Nanobody substitutions against a LytTr domain

The target is a LytTr DNA-binding domain-containing protein from Paenibacillus, possibly just one domain of it. The site spans several strands and neighboring loops, with helical residues at its edges. No binding was measured, so every structure and outcome here is a computed prediction.

Target: MKLLTVKMHGRTGEDSDFVLLDLINEVNAIDLWDRTKNSSSVLAFHTARGSYLALTTLSDIAKAWEQYGFTLVGKDIVINQNRVDNIKAIDNNGSVVTFVDGMHCNVKKQI

Starting nanobody: QVQLQESGGGLVQAGGSLRLSCAASGNTSSIDIMGWYRQAPGKEREFVAGIAGGLTNYADSVKGRFTISRDNAKNTVYLQMNSLKPEDTAVYYCAALSVEEEYAYWGQGTQVTVSS

Predicted starting complex, target first:
């Protein structure tokens, strides 16, 4: 399953800046791109290859992709459960999620 | 800054067709992705179609019926909507993402109403 995205970083101005991103096999986590500017309508898709942007919403992603392991954690991040390697609780009610490719992220809830 | 202006909405019978246009003006060279969204009364805004760099993408609900295209000389993106259904009734919004400006631009929307 693929989504049309643009590289967040390292853009050259060429067509290679645009990627049909494989959500199921590459994407570890999805969150809001700069909540103060483009909150619910622009999402960042985080992979081991870097981060990518698309015009969509956390609600659309959670609703459409839940059956593929994409789980909304709190109100501001979606985790691809099928790419999770390890979850470690940290002090003060958070967790570190490590993915199968070695990427990690912090979430504000223990999961 | 980028300004987006939609046109082409209206009332159409089920099975009919409409073509939406979205004209972009201003700093159009900063635009990375353009697309169409829609929002029906009482529902959340949903993705319809996107276009960037020779690539297109569609929501499953419109694949095979809708076609996004662009005319770079006019800085205009089109949504050709065929085989329209009552469930396609919504306000259709054009959107443009600029990574350089860290901003998403939205048009004011155009109403599409499909009668049964």
């Amino acid at each position: 399953m693929k989504l049309l995205t643009v590289k967040m970083h390292g853009r050259t101005g060429e067509d290679s800046d645009f990627v049909l991103l494989d959500l199921i096999n590459e994407v570890n986590a999805i969150d809001l791109w700069d909540r103060t500017k483009n909150s619910s309508s622009v999402l960042a898709f985080h992979t081991a290859r870097g981060s990518y942007l698309a015009l969509t919403t956390l609600s659309d992603i959670a609703k459409a992709w839940e059956q593929y392991g994409f789980t909304l954690v709190g109100k501001d991040i979606v985790i691809n459960q099928n790419r999770v390697d390890n979850i470690k609780a940290i002090d003060n009610n958070g967790s570190v999620v490590t993915f199968v490719d070695g990427m990690h992220c912090n979430v504000k809830k223990q999961i | 800054q980028v300004q987006l202006q939609e046109s082409g909405g209206g009332l159409v019978q089920a099975g009919g067709s409409l073509r939406l246009s979205c004209a972009a003006s201003g700093n159009t060279s900063s635009i990375d992705i353009m697309g169409w969204y829609r929002q029906a009364p009482g529902k959340e805004r949903e993705f319809v179609a996107g276009i960037a760099g020779g690539l297109t993408n569609y929501a499953d609900s419109v694949k095979g019926r809708f076609t996004i295209s662009r005319d770079n000389a006019k800085n205009t993106v089109y949504l050709q909507m065929n085989s329209l259904k009552p469930e396609d009734t919504a306000v259709y919004y054009c959107a443009a993402l600029s990574v350089e400006e860290e901003y998403a631009y939205w048009g004011q929307g155009t109403q599409v109403t499909v009668s049964s």

Numbering is sequential along each chain, not by an antibody scheme. Substitutions always belong to the binder, and each step modifies the parent, the best design so far.

We begin with L97Y+Y103V in CDR3. Leu97 rests against target Trp33, Val42, Leu53 and Leu55, while Tyr103 grazes target Trp33, Lys37 and Asn38. The predicted affinity falls far below the parent's. The complex cannot be placed reliably; tyrosine may fit poorly in leucine's nonpolar niche.

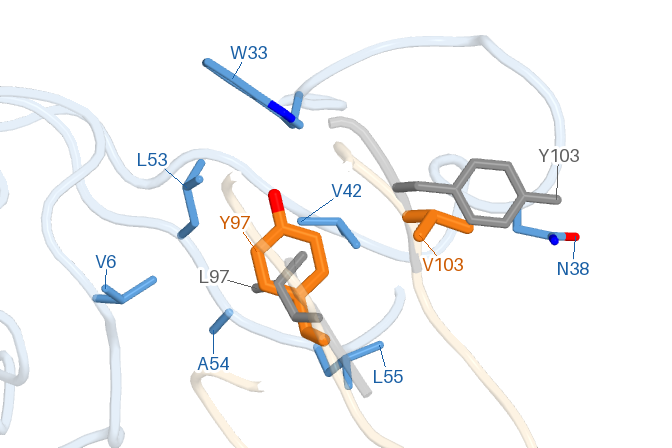
L97Y+Y103V near target Trp33, Val42, Leu53 and Leu55, with old side chains gray, new ones orange and target residues blue. Each close-up shows one of several predicted models, with close polar atoms joined by dashes; the text goes by what most predictions agree on, which may be fewer bonds.

Next comes I33V+E102Y. Ile33 in CDR1 contacts target Thr5, Val6 and Phe18; Glu102 in CDR3 meets target Trp33, near the like-charged Asp34. The computed verdict is unfavorable. Tyr102 keeps the tryptophan contact, but Val33 loses target Thr5, so the shorter side chain may cover the strand less well.

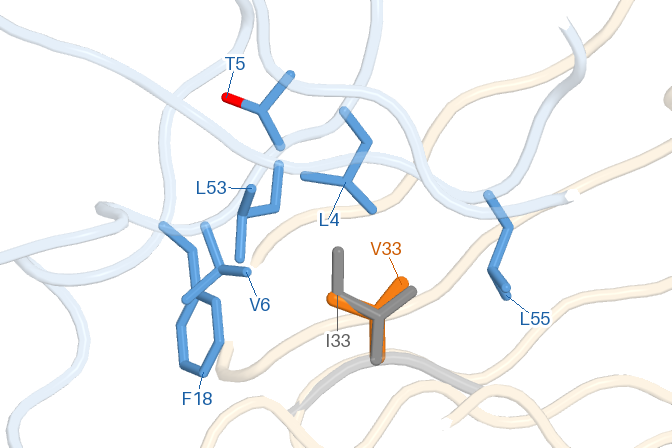
I33V beside target Thr5, Val6 and Phe18.

In M34I+A104I, Met34 of CDR1 has no steady contact, and Ala104 of CDR3 makes a backbone hydrogen bond to target Asn38. Against the parent, the prediction is better, and this variant becomes the parent. Ile104 lies against target Val42 and Leu55, and Ile34 brushes the latter. Added nonpolar burial is a plausible cause, though neither substitution is tested alone.

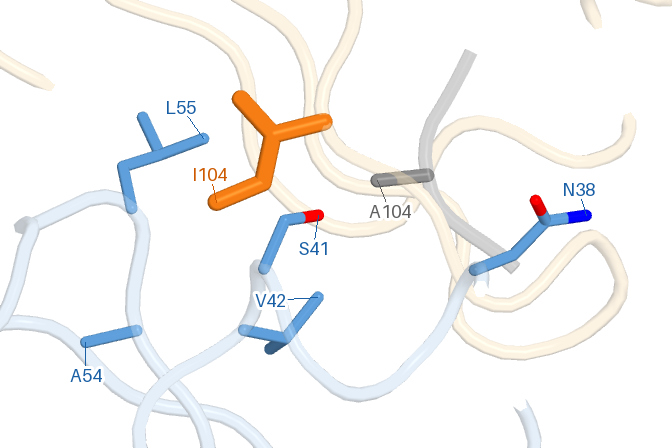
A104I with target Asn38, Val42 and Leu55.

Now take E102N+Y103N. In the new parent, Glu102 contacts target Trp33, forms a salt bridge with Arg35 and hydrogen-bonds to Thr36 and Ser39. Tyr103 skims target Asn38, Ser41 and Val42. The variant is modelled as an improved binder and is carried forward. Asn102 retains only target Trp33, and Asn103 lightly meets Ser39 and Val42. These sparser contacts do not explain the gain.

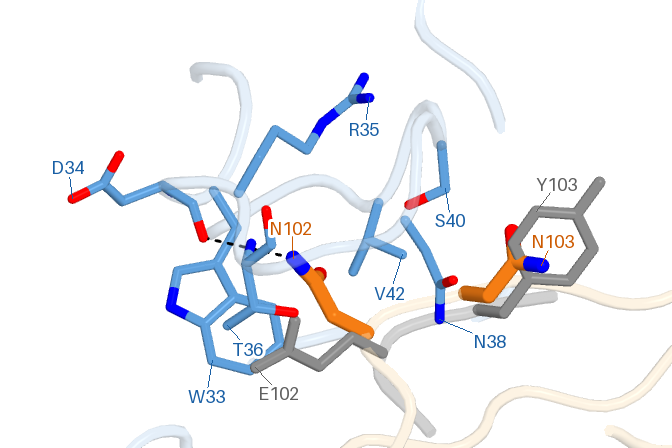
E102N+Y103N near target Trp33, Arg35, Thr36 and Val42.

G53E+N103L replaces Gly53 in CDR2, which lightly touches target Asp15 and Phe18, and Asn103, just within reach of target Ser39 and Val42. Under this pair, predicted binding is much worse. Leu103 only grazes the valine, while Glu53 presses against target Asp15 and Phe18. Crowding, compounded by neighboring negative charges, may be responsible.

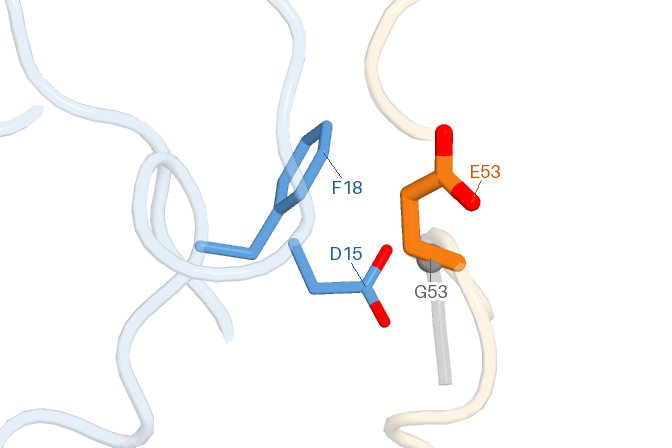
G53E beside target Asp15 and Phe18.

Consider D32F+L97V. Asp32 in CDR1 skims target Val6 and Phe18, and Leu97 nestles among target Val42, Leu53, Ala54 and Leu55. The expected affinity trails the parent's by a wide margin. Phe32 only brushes the target phenylalanine, and Val97 loses target Leu53 and Ala54, suggesting that valine is too short to fill the niche.

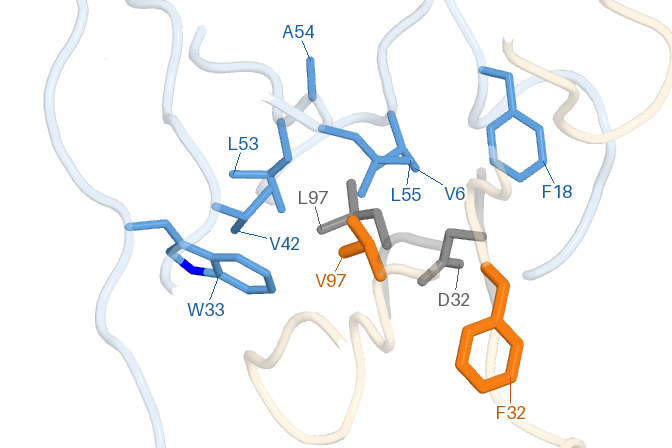
L97V+D32F with target Phe18, Val42, Leu53, Ala54 and Leu55.

A52G+L55K alters CDR2, where Ala52 and the binder's Leu55 both contact target Leu4 and Phe18, the leucine also reaching Val19. The predicted verdict is favorable, making this the parent. Gly52 draws back, while Lys55 keeps target Leu4 and Phe18 and hydrogen-bonds to the backbone of Asp15 and Phe18. Lysine can supply both a nonpolar stem and a polar tip, and glycine may give it room. The binder's Asp32 and Ile33 also settle against target Phe18.

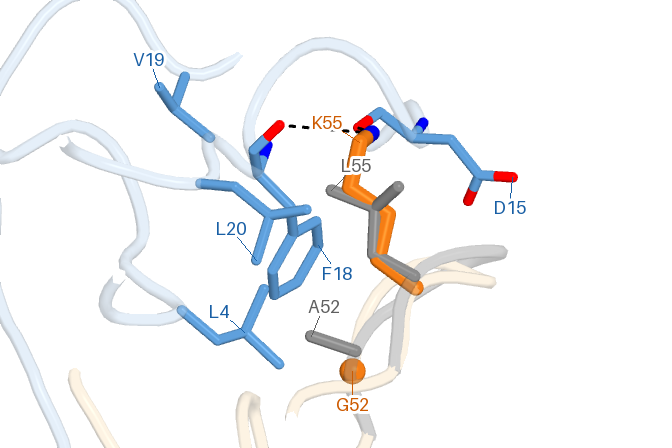
L55K+A52G with target Leu4, Asp15, Phe18 and Val19.

In N57S+L97P, Asn57 of CDR2 hydrogen-bonds to the backbone of target Lys2 and contacts Leu20, while Leu97 occupies its niche. The model rates this far below the parent and finds no dependable arrangement. Proline lacks leucine's reach and constrains the backbone, and serine may be too short for the hydrogen bond.

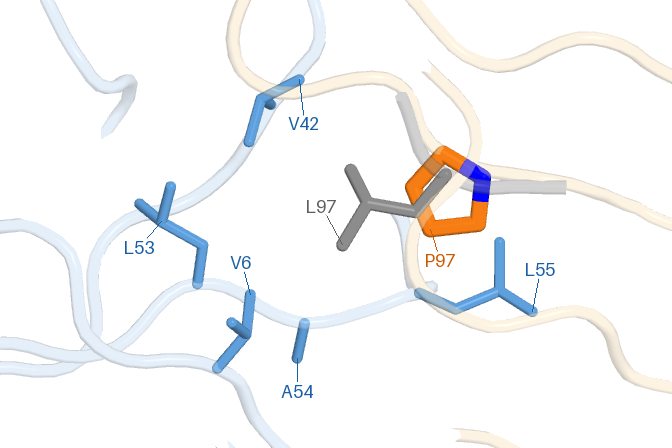
L97P, laid onto the parent's pose, near target Val42, Leu53, Ala54 and Leu55.

G53H+L97S changes the glycine beside target Asp15 and Phe18 and the leucine in the niche. The variant is predicted to be a severely compromised binder. Its placement is uncertain, but histidine could crowd CDR2, and small, polar serine would leave the niche unfilled.

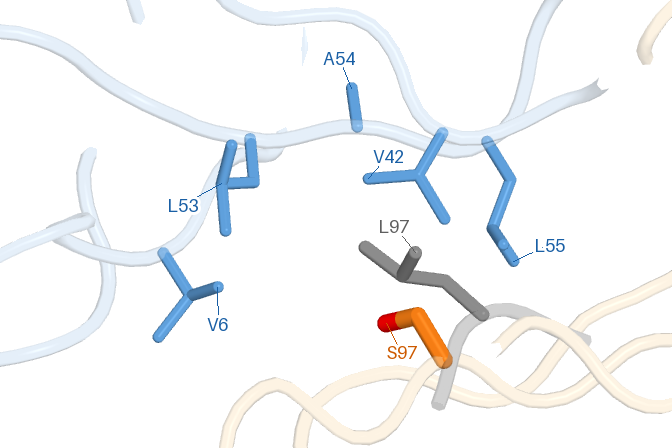
L97S near target Val42, Leu53, Ala54 and Leu55.

L97T+N103D replaces the same leucine along with Asn103, which now hydrogen-bonds to target Ser41. Under these substitutions, computed binding is far worse, with no trustworthy pose. Threonine is probably too short and polar for the niche, and aspartate's side chain cannot donate a hydrogen bond as asparagine's can.

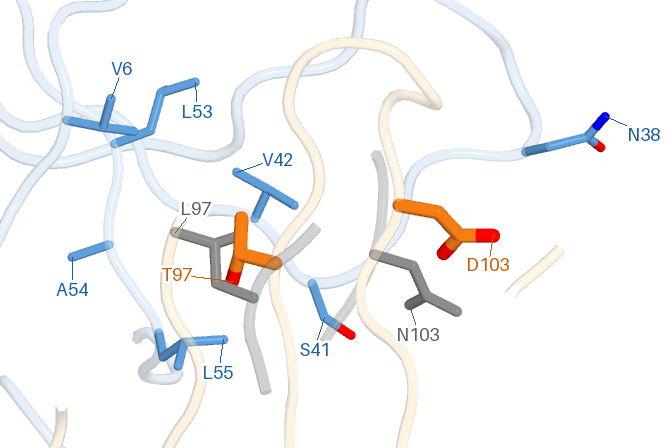
L97T+N103D near target Ser41, Val42, Leu53 and Leu55.

We turn to G52R+A95T. Gly52 grazes target Leu4 and Phe18, and Ala95 in CDR3 rests on target Leu55. The predicted affinity lies far below the parent's. Arg52 meets the phenylalanine, Thr95 loosens from the leucine, and the binder's hydrogen bonds to target Ser41 disappear. Added bulk may shift the whole nanobody.

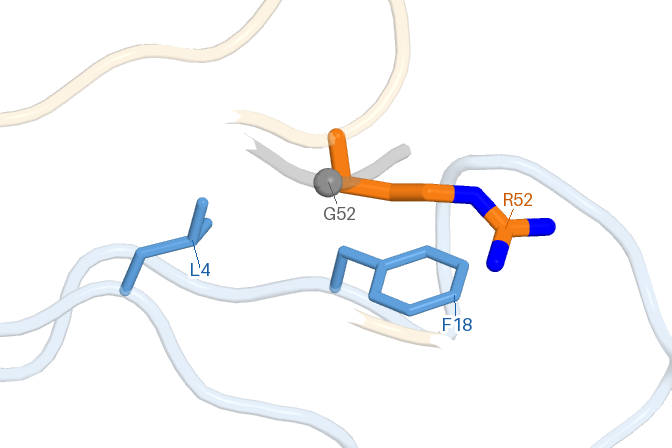
G52R beside target Leu4 and Phe18.

In G35Y+N57V, Gly35 of CDR1 lightly meets target Leu55, and Asn57 holds target Lys2 and Leu20. The modelled verdict is strongly unfavorable. Tyr35 hydrogen-bonds to the backbone of target Leu55, but Val57 trades its predecessor's contacts for target Leu4, and framework Tyr37 loses its bond to target Thr56. The new interactions apparently cannot repay the losses.

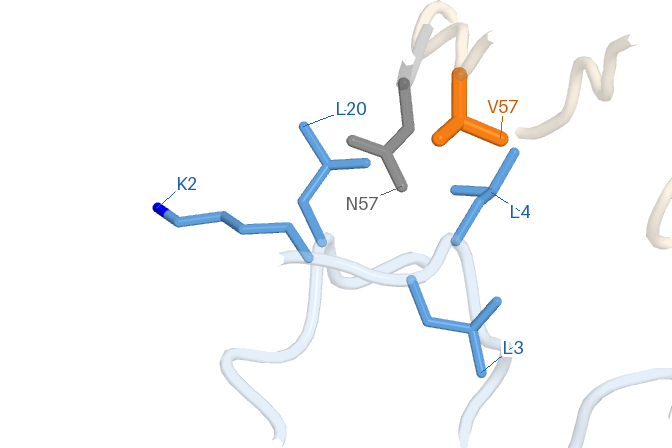
N57V with target Lys2, Leu4 and Leu20.

I51V+G52F alters CDR2 residues that both skim target Leu4, with Gly52 also near Phe18. Relative to the parent, the prediction is much worse. Val51 changes little and Phe52 meets target Phe18, but framework Glu44 and Arg45 lose their salt bridges to target Lys63 and Asp60. Again, a large residue at 52 may displace the binder.

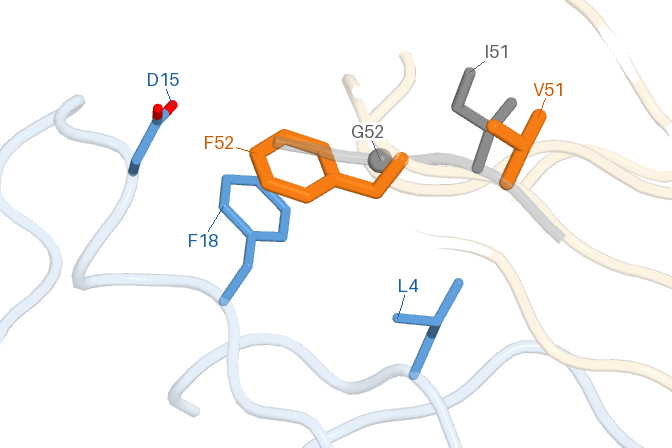
G52F+I51V with target Leu4, Asp15 and Phe18.

Take I33M+I104R. Ile33 now spans target Leu4, Thr5, Phe18 and Leu55. Ile104 contacts target Leu55 and Thr56, and its backbone hydrogen-bonds to Ser41. The variant is expected to be a far weaker binder. Met33 exchanges target Leu55 for Val6. Arg104 hydrogen-bonds to target Ser41 and Leu55, but the binder's Tyr37 and Asn103 each lose a bond. A charge may be costly on this partly nonpolar surface.

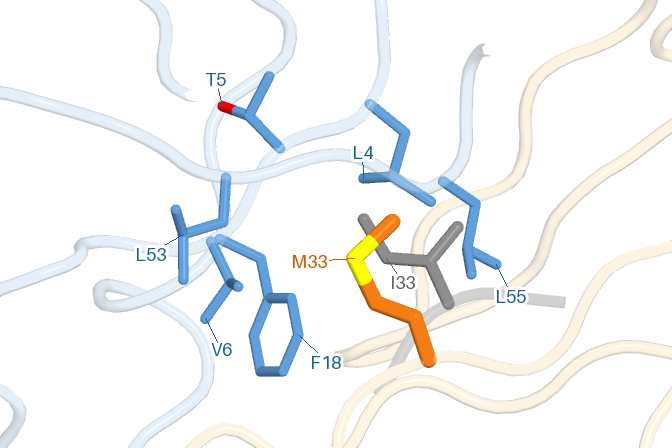
I33M with target Leu4, Thr5, Val6, Phe18 and Leu55.

I33L+L97I swaps isomers at Ile33, beside target Leu4 and Phe18, and Leu97, in its niche. Under this exchange, predicted binding is worse. Leu33 adds target Val6 and Ala54, whereas Ile97 gains Trp33 but loses Leu53 and Ala54, and the binder's Tyr37 rearranges its hydrogen bonds. Shape seems to matter even at equal size.

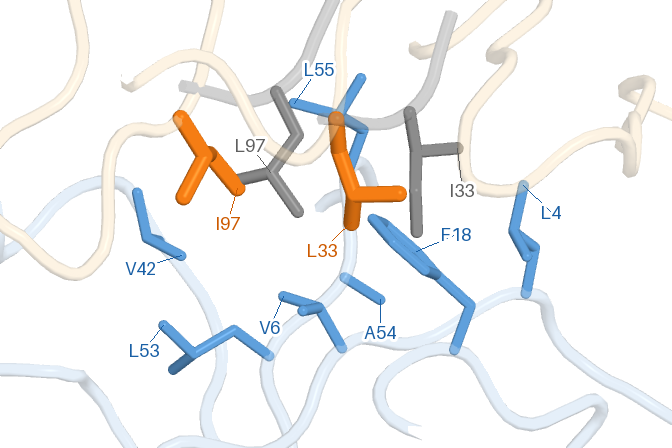
I33L+L97I with target Val6, Phe18, Val42, Leu53 and Ala54.

I33E+N102G replaces that same isoleucine and Asn102, which lies against target Trp33 and Arg35. The computed affinity trails the parent's badly. Glu33 loses target Thr5 and Phe18, and Gly102 makes only glancing contacts. Placing a carboxylate among nonpolar residues is probably expensive, and glycine may loosen CDR3.

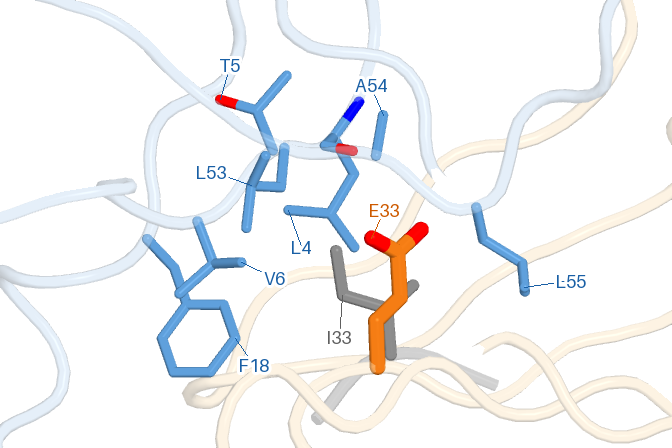
I33E with target Leu4, Thr5, Phe18 and Leu55.

In G53I+I104T, Gly53 borders target Asp15 and Phe18, and Ile104 covers target Leu55 and Thr56. The predicted verdict is heavily unfavorable. Ile53 contacts target Glu14, Asp15 and Phe18, while Thr104 hydrogen-bonds to Ser41 and meets Val42 and Leu55 but leaves Thr56. Crowding at 53 or reduced nonpolar cover at 104 could be the cause.

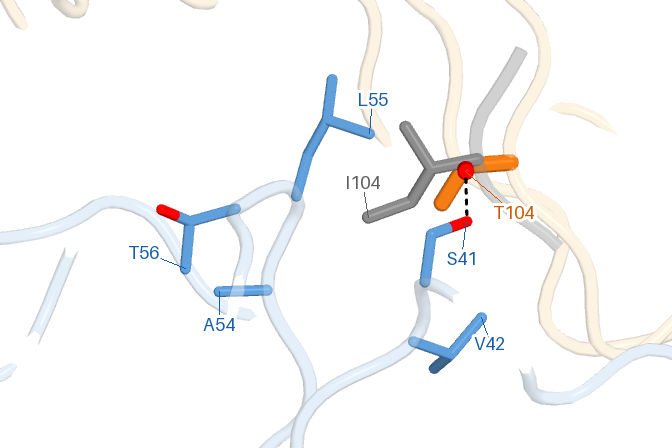
I104T with target Ser41, Val42, Leu55 and Thr56.

A96K+L97H changes Ala96 in CDR3, which brushes target Leu55, and the neighboring leucine in the niche. The model places this far behind the parent and cannot settle on a pose. Both replacements bring polar groups to a nonpolar patch, which likely disfavors them.

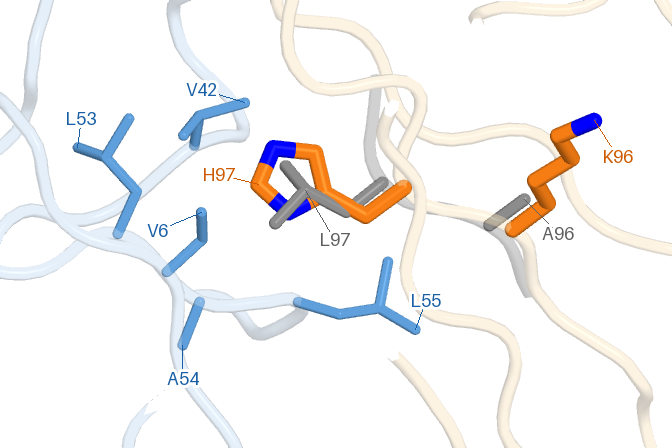
L97H+A96K near target Val42, Leu53, Ala54 and Leu55.

The best design therefore carries M34I+A52G+L55K+E102N+Y103N+A104I. It is predicted to bind far better than the start, with a confidently modelled interface.

Final nanobody: QVQLQESGGGLVQAGGSLRLSCAASGNTSSIDIIGWYRQAPGKEREFVAGIGGGKTNYADSVKGRFTISRDNAKNTVYLQMNSLKPEDTAVYYCAALSVEENNIYWGQGTQVTVSS

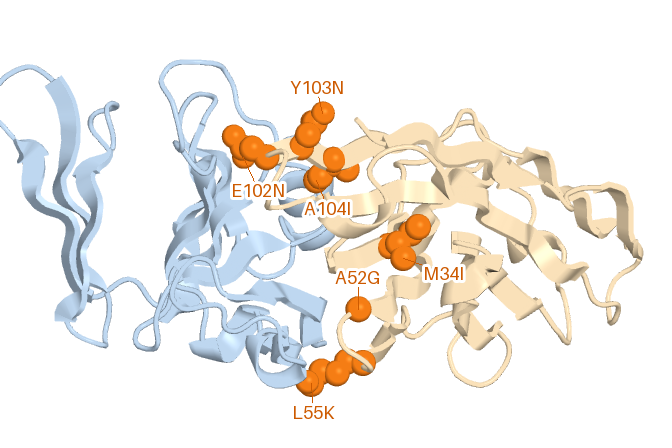
The final complex, with the target pale blue, the binder pale orange and side chains that differ from the start as orange spheres.

What does this target want? Since substitutions came in pairs, individual preferences remain inferences. The predictions favor a nonpolar center: Leu97 among target Val42, Leu53, Ala54 and Leu55, Ile33 bridging target Leu4, Phe18 and Leu55, and Ile104 over target Leu55 and Thr56. Every variant replacing Leu97 or Ile33 falls behind, even with similar side chains.

Around that center, the predictions favor glycines at binder positions 52 and 53, Lys55 reaching the target backbone at Asp15 and Phe18, Asn57 bonding to the backbone of target Lys2, and asparagines at 102 and 103 along the target loop. The framework contributes too, through Tyr37's hydrogen bonds to target Leu55 and Thr56 and the salt bridges of Glu44 and Arg45. They argue against bulk at 52 and 53, against polar or charged side chains at 33, 97 and 104, and against assuming that extra contacts mean a better design.